# Minibinder variants against a Bdellovibrio MoaD/ThiS family protein

A phenylalanine in a loop near the N-terminus offers a broad aromatic face at this site on a MoaD/ThiS family protein from Bdellovibrio. Lysines flank it, and hydrophobic strand residues lead to a second loop of mixed polarity. All structures and binding effects described here were computed, not measured in a laboratory.

Target sequence: MKIDIKLFGQAKDYFPTSHFQIMSEKESLTVAEIKMKLISQALQPEKSRALIEDSALATEVRVLQNHEQITSGGVIFVLPPVCGG

Starting binder, 94 residues: DDEDEDEDERLRELIEEFAELIFLFFRLFRNARREGLGSNRRLARLEARLIKLAEKFRRLVRNGGNEAEFERAYRRFMRAFTEFINLVRRLQAQ

Structure prediction before any mutation:
């Protein structure tokens, strides 16, 4: 399975590009598993963990719940938390 | 010179990211209404605010806004969009 990642806002601070692919041989990935892969590929994985775990993931169609999984590749948008207001 | 090129590149990247975020908002907005969330009063207010901020973006593009104007609009949009995302997730979990 191939997933195109698009990062917004503060999430971009932890990766060399805001747009990249992650790969998995699994036929499905949960939101949690996608986040674990993102954390493992971040420039500073331990510093990125809180922000990535608190981020929302969305497809081009809907916002994903934490327990949901995707079964086909495609684009996943990473939407960081915004505090302060 | 190099500083002018860096600012132009940052502005282009900001405009592109803002445009992509607006595109995503409208797709998720349509989905939320399809799923019956459109009657929620808080969500409707957030949607209206996001639409106004998207119109502000279009005016800035049309009128040649500067980096500071785009950054301010982007931050307001992103904050409201995060609230929209969190509310949609909360409503769908109920």
């Amino acid at each position: 399975m191939k997933i195109d990642i698009k990062l917004f806002g503060q999430a971009k601070d932890y990766f060399p590009t805001s747009h990249f692919q992650i790969m998995s041989e699994k036929e499905s990935l949960t939101v949690a598993e996608i986040k674990m892969k993102l954390i493992s590929q971040a420039l500073q994985p331990e510093k990125s963990r809180a922000l990535i775990e608190d981020s929302a993931l969305a497809t081009e169609v809907r916002v994903l719940q934490n327990h949901e999984q995707i079964t086909s590749g495609g684009v996943i948008f990473v939407l960081p938390p915004v505090c302060g207001g | 010179d190099d500083e002018d090129e860096d600012e132009d590149e940052r502005l282009r990247e900001l405009i592109e990211e803002f445009a992509e975020l607006i595109f995503l908002f409208f797709r998720l907005f349509r989905n939320a209404r399809r799923e019956g969330l459109g009657s929620n009063r808080r969500l409707a207010r957030l949607e209206a605010r996001l639409i106004k901020l998207a119109e502000k973006f279009r005016r800035l593009v049309r009128n040649g806004g500067n980096e500071a104007e785009f950054e301010r609009a982007y931050r307001r949009f992103m904050r409201a969009f995060t609230e929209f995302i969190n509310l949609v997730r909360r409503l769908q979990a109920q």

Binder helix 1 ran from target Phe8 to the loop around Glu60 and Val61, while helix 3 lay along target Val63, Gln65 and Leu79 to Val82. Each variant was compared with the baseline, the best design up to that point. Mutations are always in the binder.

## 1. p.Leu28Trp

Leu28, in helix 1, rested against target Val61, Arg62 and Val63. Tryptophan was predicted to impair binding severely. It reached further, to target Ala58, Leu79 and the backbone of Thr59 and Glu60, but binder Leu24 and Phe81 both lost Leu79. The bulky ring probably disturbed the packing around it.

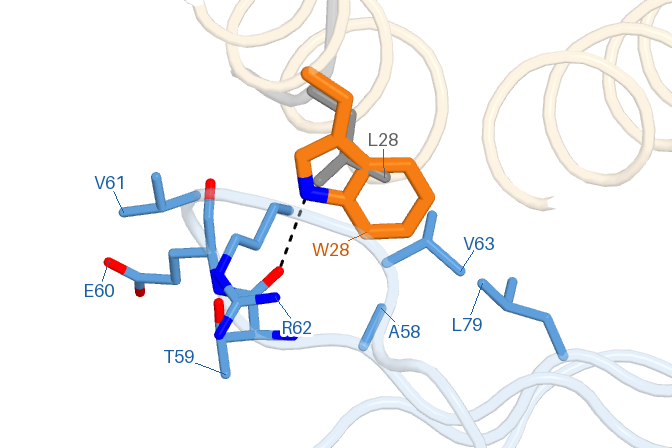
Binder p.Leu28Trp beside target Ala58 to Val63 and Leu79, with the old side chain gray, the new one orange and target residues blue. Each close-up shows one of several predicted models, with close polar atoms joined by dashes; the text follows the consensus of the predictions, so the two can differ.

## 2. p.Arg27His/p.Asn31Asp

In helix 1, Arg27 lay against target Glu60 and hydrogen-bonded to its backbone, while Asn31 touched Val61. The modelled interface deteriorated. His27 only grazed the loop, and although Asp31 added target Arg62, binder Leu28 lost Val61. Either mutation may have loosened the fit.

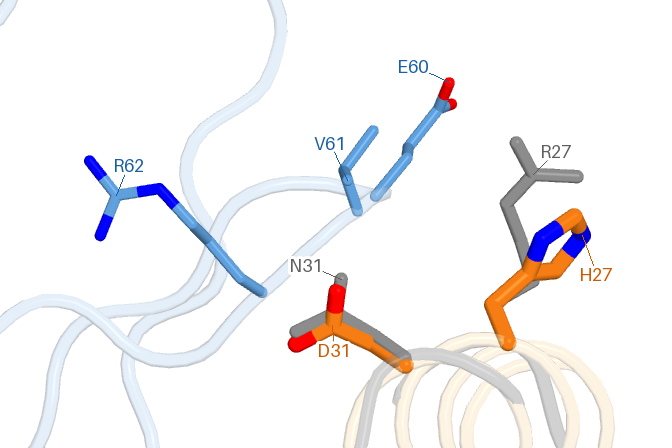
p.Arg27His/p.Asn31Asp with target Glu60, Val61 and Arg62.

## 3. p.Glu83Asp/p.Arg89His

In helix 3, Glu83 had no steady partner, while Arg89 touched target Ala56 and Val63 and bonded through its backbone to Gln65. This variant was less likely to bind, by the model. Asp83 stayed unengaged, and His89 traded Ala56 for more contact with Gln65. Binder Leu28 lost target Val63, but the contacts gave no clear explanation.

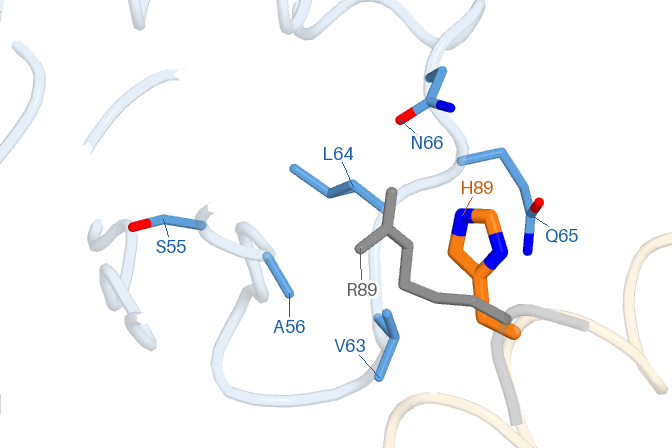
p.Arg89His with target Ala56 and Val63 to Asn66.

## 4. p.Arg79Lys/p.Arg89Lys

Arg79, also in helix 3, leaned on target Val82, and Arg89 spanned Ala56, Val63 and Gln65. The predicted effect was positive, and the variant became the baseline. Lys79 had no steady contact. Lys89 retained Val63 and Gln65 and added a hydrogen bond to target Asn66, a plausible but unisolated source of the gain.

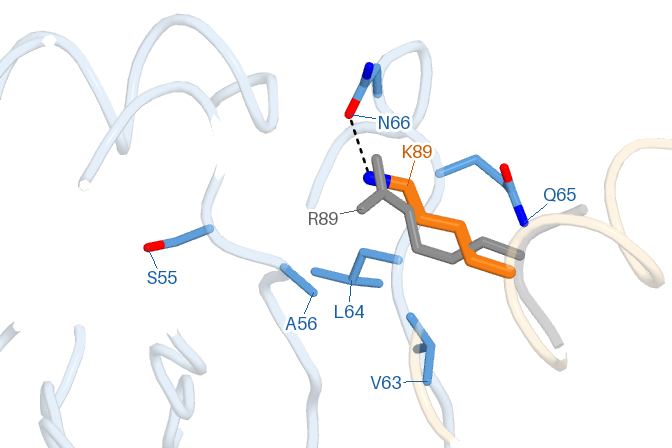
p.Arg89Lys with target Ala56 and Val63 to Asn66.

## 5. p.Glu17Gln/p.Leu24Glu

In helix 1, Glu17 touched target Phe8, bonded to the Gly9 backbone and formed a salt bridge with Lys12. Leu24 covered target Phe77 and Leu79. The variant was far less likely to bind, by the model, which could not place the binder reliably. Removing a charge pair and pushing a carboxylate into a hydrophobic patch could each have been costly.

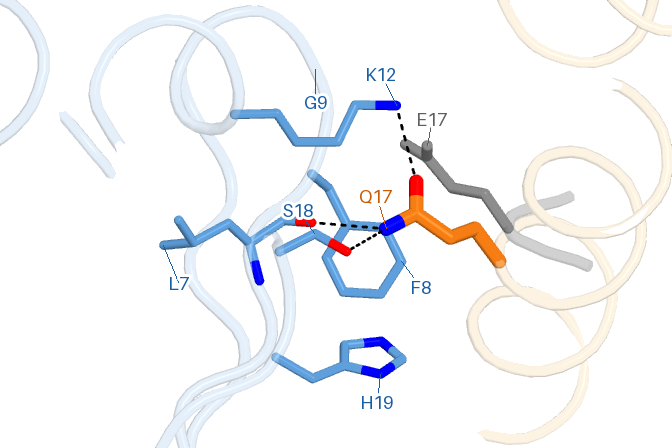
p.Glu17Gln with target Phe8, Gly9 and Lys12.

## 6. p.Arg27Ser

Arg27 met target Glu60 through side-chain contact and a hydrogen bond to its backbone. Predicted binding was essentially unchanged, and the baseline kept arginine. Serine hardly reached Glu60, but binder Phe23 came into contact with it. The long side chain therefore seemed dispensable.

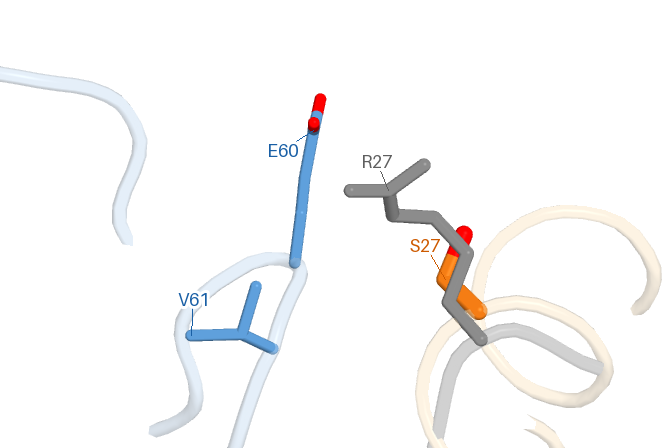
p.Arg27Ser with target Glu60 and Val61.

## 7. p.Glu17Asp/p.Glu20Ile

These helix 1 glutamates both touched target Phe8, with Glu17 paired to Lys12 and Glu20 to Lys6. The modelled interface improved, and both mutations were carried forward.

Asp17 bridged both lysines, while Ile20 lay against target Phe8 and Phe77. Binder Glu13 also paired with Lys12, although Met78 lost target Pro80. The mutations may have been complementary, with aspartate taking over the charge pairing and isoleucine giving the rings a nonpolar partner.

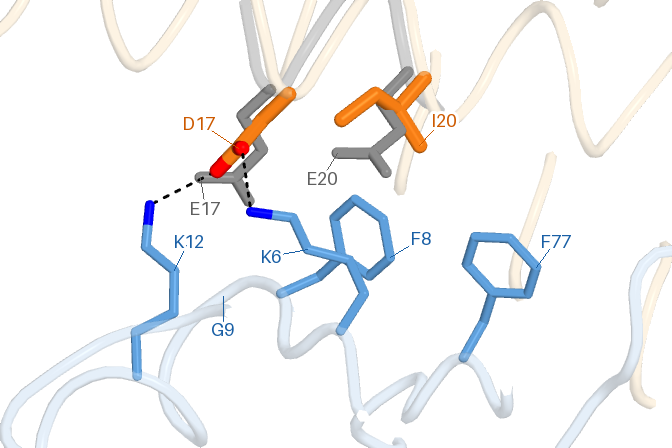
p.Glu17Asp/p.Glu20Ile with target Lys6, Phe8, Lys12 and Phe77.

## 8. p.Asp17Glu/p.Ile85Asn

Asp17 linked target Lys6 and Lys12, and Ile85, in helix 3, sat against Val63 and Leu79. The predicted effect was strongly negative. Glu17 kept Lys12 but not Lys6, Asn85 lost Leu79, and binder Ile20 left target Phe77. Earlier baselines had tolerated Glu17, which cast suspicion on the polar amide in a hydrophobic spot, though both changes may have contributed.

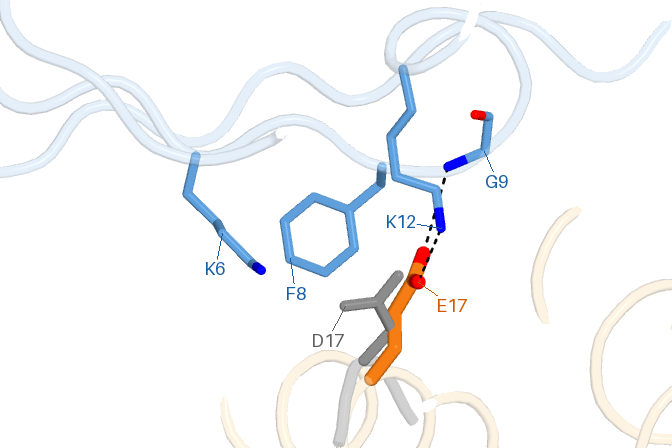
p.Asp17Glu with target Lys6, Phe8, Gly9 and Lys12.

## 9. p.Met78Tyr

Met78, in helix 3, no longer had a steady target contact. Tyrosine was predicted to improve binding and entered the baseline. It touched target Val82 and hydrogen-bonded to the Pro80 backbone. The rigid ring probably filled unused space while positioning its hydroxyl near a carbonyl.

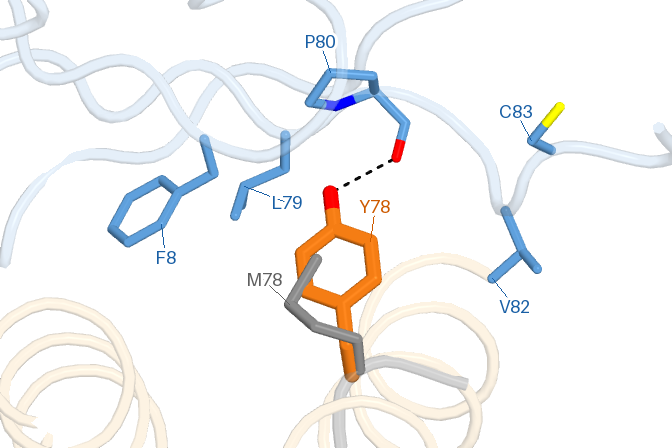
p.Met78Tyr with target Phe8, Leu79, Pro80 and Val82.

## 10. p.Leu21Val/p.Asn31Asp

Leu21, in helix 1, touched target Phe8, while Asn31 lay against Val61 and bonded to its backbone. The pair made binding less likely, by the model. Val21 kept Phe8, but Asp31 exchanged Val61 for Arg62, and binder Leu28 also lost Val61. The loss of asparagine's hydrogen-bond donor may have mattered, as may valine's smaller size and weaker helix preference.

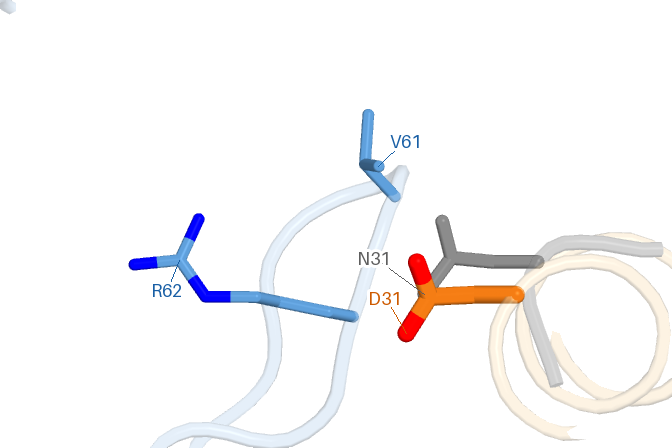
p.Asn31Asp with target Val61 and Arg62.

## 11. p.Leu28Trp/p.Gln92Gly

Leu28 now contacted target Val61 and Arg62, and Gln92, near the end of helix 3, brushed Val63 and Gln65. These mutations were predicted to impair binding. Trp28 again spread across the loop, while binder Asn31 lost its packing against target Val61. Gly92 scarcely met Gln65. Crowding by tryptophan or helix fraying from glycine could have been responsible.

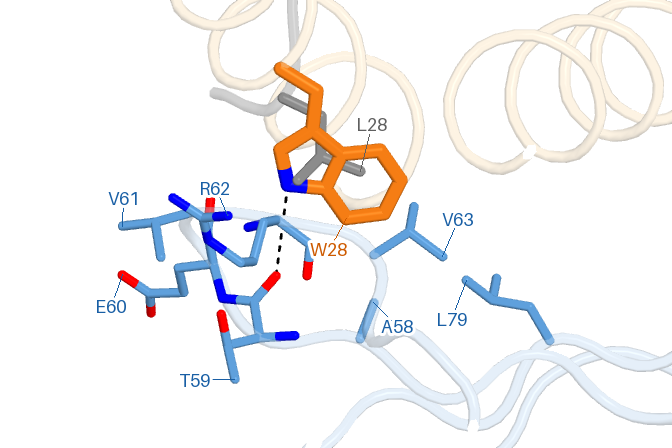
p.Leu28Trp with target Ala58 to Val63 and Leu79.

## 12. p.Leu28Trp/p.Asn31His

Leu28 and Asn31 shared target Val61, with Asn31 bonding to its backbone. With both replaced, the modelled interface deteriorated. Trp28 made broad contacts, but His31 touched only target Arg62, and binder Lys89 lost its bond to target Asn66. Rings one helical turn apart may have been too bulky for this loop.

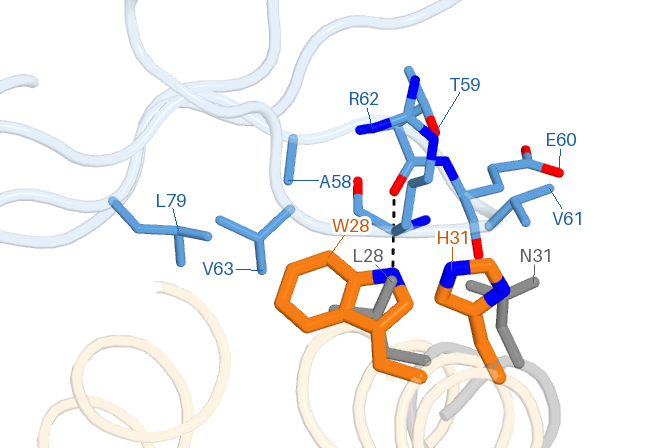
p.Leu28Trp/p.Asn31His with target Ala58 to Val63 and Leu79.

## 13. p.Leu28Trp/p.Ala73Val

Leu28 met target Val61 and Arg62, whereas Ala73, in helix 3, had no lasting contact. The predicted effect was negative. Val73 remained unengaged, and Trp28 extended to target Ala58 and Leu79. Binder Phe23 lost target Glu60, and Asn31 lost packing against Val61. Tryptophan again appeared to gain contacts at its neighbours' expense.

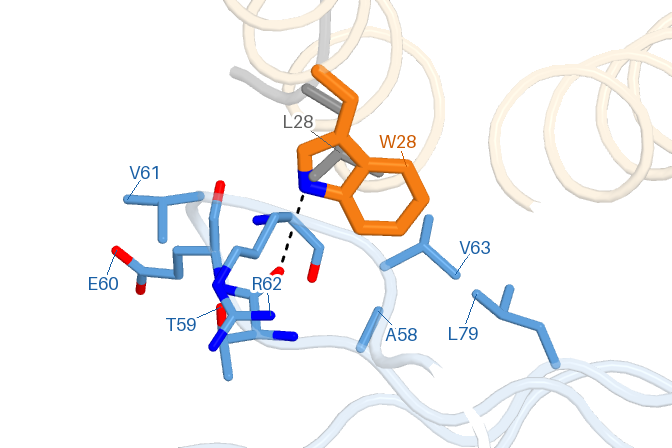
p.Leu28Trp with target Ala58 to Val63 and Leu79.

## 14. p.Asp17Gln/p.Ala93Tyr

Asp17 paired with target Lys6 and Lys12, while Ala93, at the end of helix 3, skimmed Gln65. By the model, this variant was less likely to bind. Gln17 kept Phe8 and hydrogen-bonded to Lys12, but the salt bridges disappeared, including that of binder Glu13. Tyr93 remained peripheral, so the lost charge was the likelier cause.

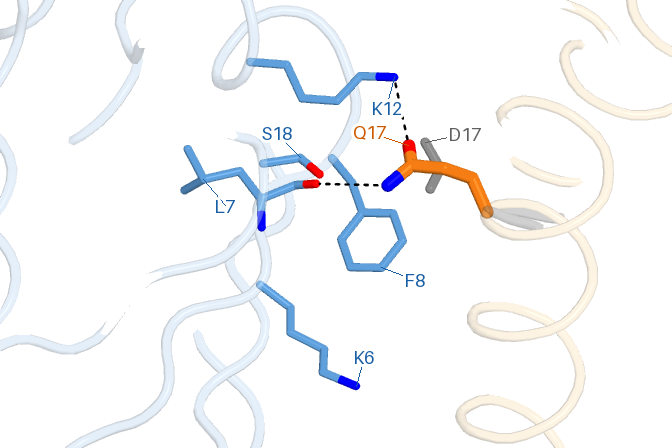
p.Asp17Gln with target Lys6, Phe8 and Lys12.

## 15. p.Asp17Asn/p.Lys89Arg

Asp17 engaged target Lys6, Phe8 and Lys12, and Lys89 engaged Val63, Gln65 and Asn66. The combination was predicted to impair binding. Asn17 held only a hydrogen bond to Lys6, and Arg89 missed Asn66. Asparagine resembles aspartate in shape, suggesting that charge mattered, but the return to arginine may have shared the blame.

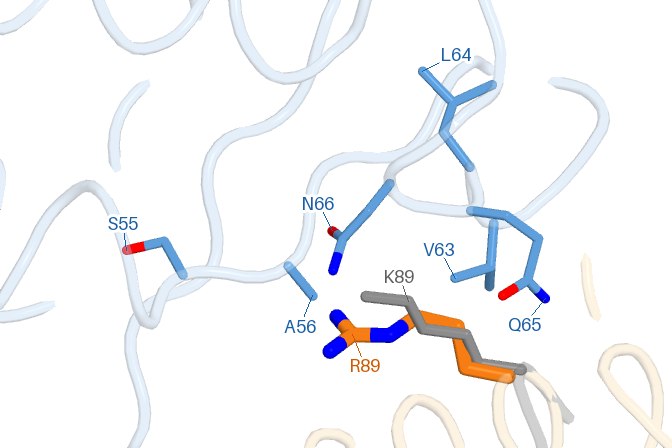
p.Lys89Arg with target Val63 to Asn66.

## 16. p.Tyr78Phe/p.Ile85Glu

Tyr78 bonded to the target's Pro80 backbone and touched Val82, while Ile85 covered Val63 and Leu79. The modelled interface deteriorated. Phe78 contacted target Phe8, Pro80 and Val82 but lacked the hydroxyl, and Glu85 lost Val63. Both the missing hydrogen bond and a charge beside nonpolar residues were plausible costs.

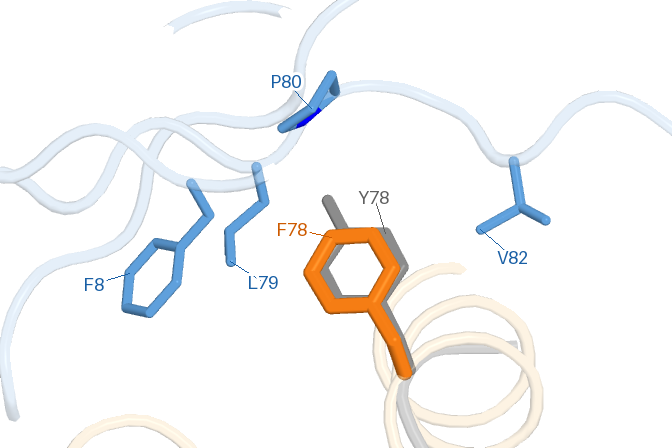
p.Tyr78Phe with target Phe8, Leu79, Pro80 and Val82.

## 17. p.Tyr78Leu/p.Lys89Tyr

Tyr78 hydrogen-bonded to the backbone of target Pro80, and Lys89 to Asn66. Replacing them had a negative predicted effect. Leu78 made only glancing contacts, Tyr89 gained target Leu64 but lost Asn66, and binder Ile85 lost target Leu79. The added contact apparently did not make up for these losses.

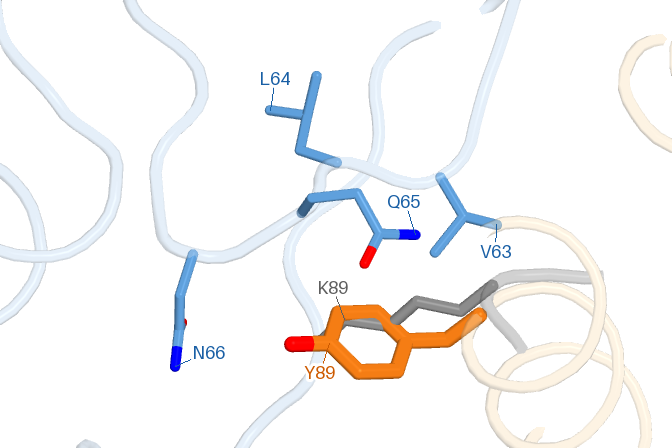
p.Lys89Tyr with target Val63 to Asn66.

## What the predictions favor

The best design was variant 9, carrying p.Glu17Asp/p.Glu20Ile/p.Met78Tyr/p.Arg79Lys/p.Arg89Lys. It was far more likely to bind than the starting design, by the model, and its interface was predicted with confidence.

Final binder: DDEDEDEDERLRELIEDFAILIFLFFRLFRNARREGLGSNRRLARLEARLIKLAEKFRRLVRNGGNEAEFERAYRRFYKAFTEFINLVKRLQAQ

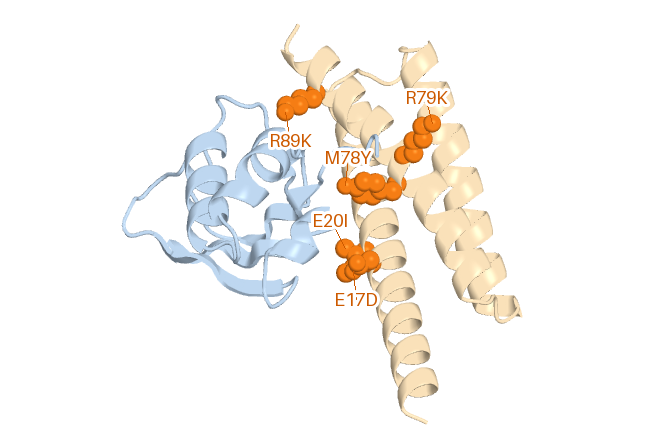
The whole final complex, with the target pale blue, the binder pale orange and side chains that differ from the start shown as orange spheres.

The predictions favored a hydrophobic center, with binder Ile20, Leu21 and Leu24 over target Phe8 and Phe77, and binder Phe81 and Ile85 over target Leu79, with Ile85 also covering Val63. Variants with polar or charged residues at 24 or 85 fared worse, always alongside another mutation.

Around that center, they favored specific polar partners: a short acid at binder position 17 for target Lys6 and Lys12, asparagine at 31 for the Val61 backbone, tyrosine at 78 for the Pro80 backbone, and lysine at 89 for Asn66. Of these, only the tyrosine's benefit was isolated. Position 27 tolerated serine.

The predictions argued against neutral amides at 17 and, most clearly, against tryptophan at 28. Beside target Val61 and Arg62, leucine was preferred even though the larger ring touched more of the target.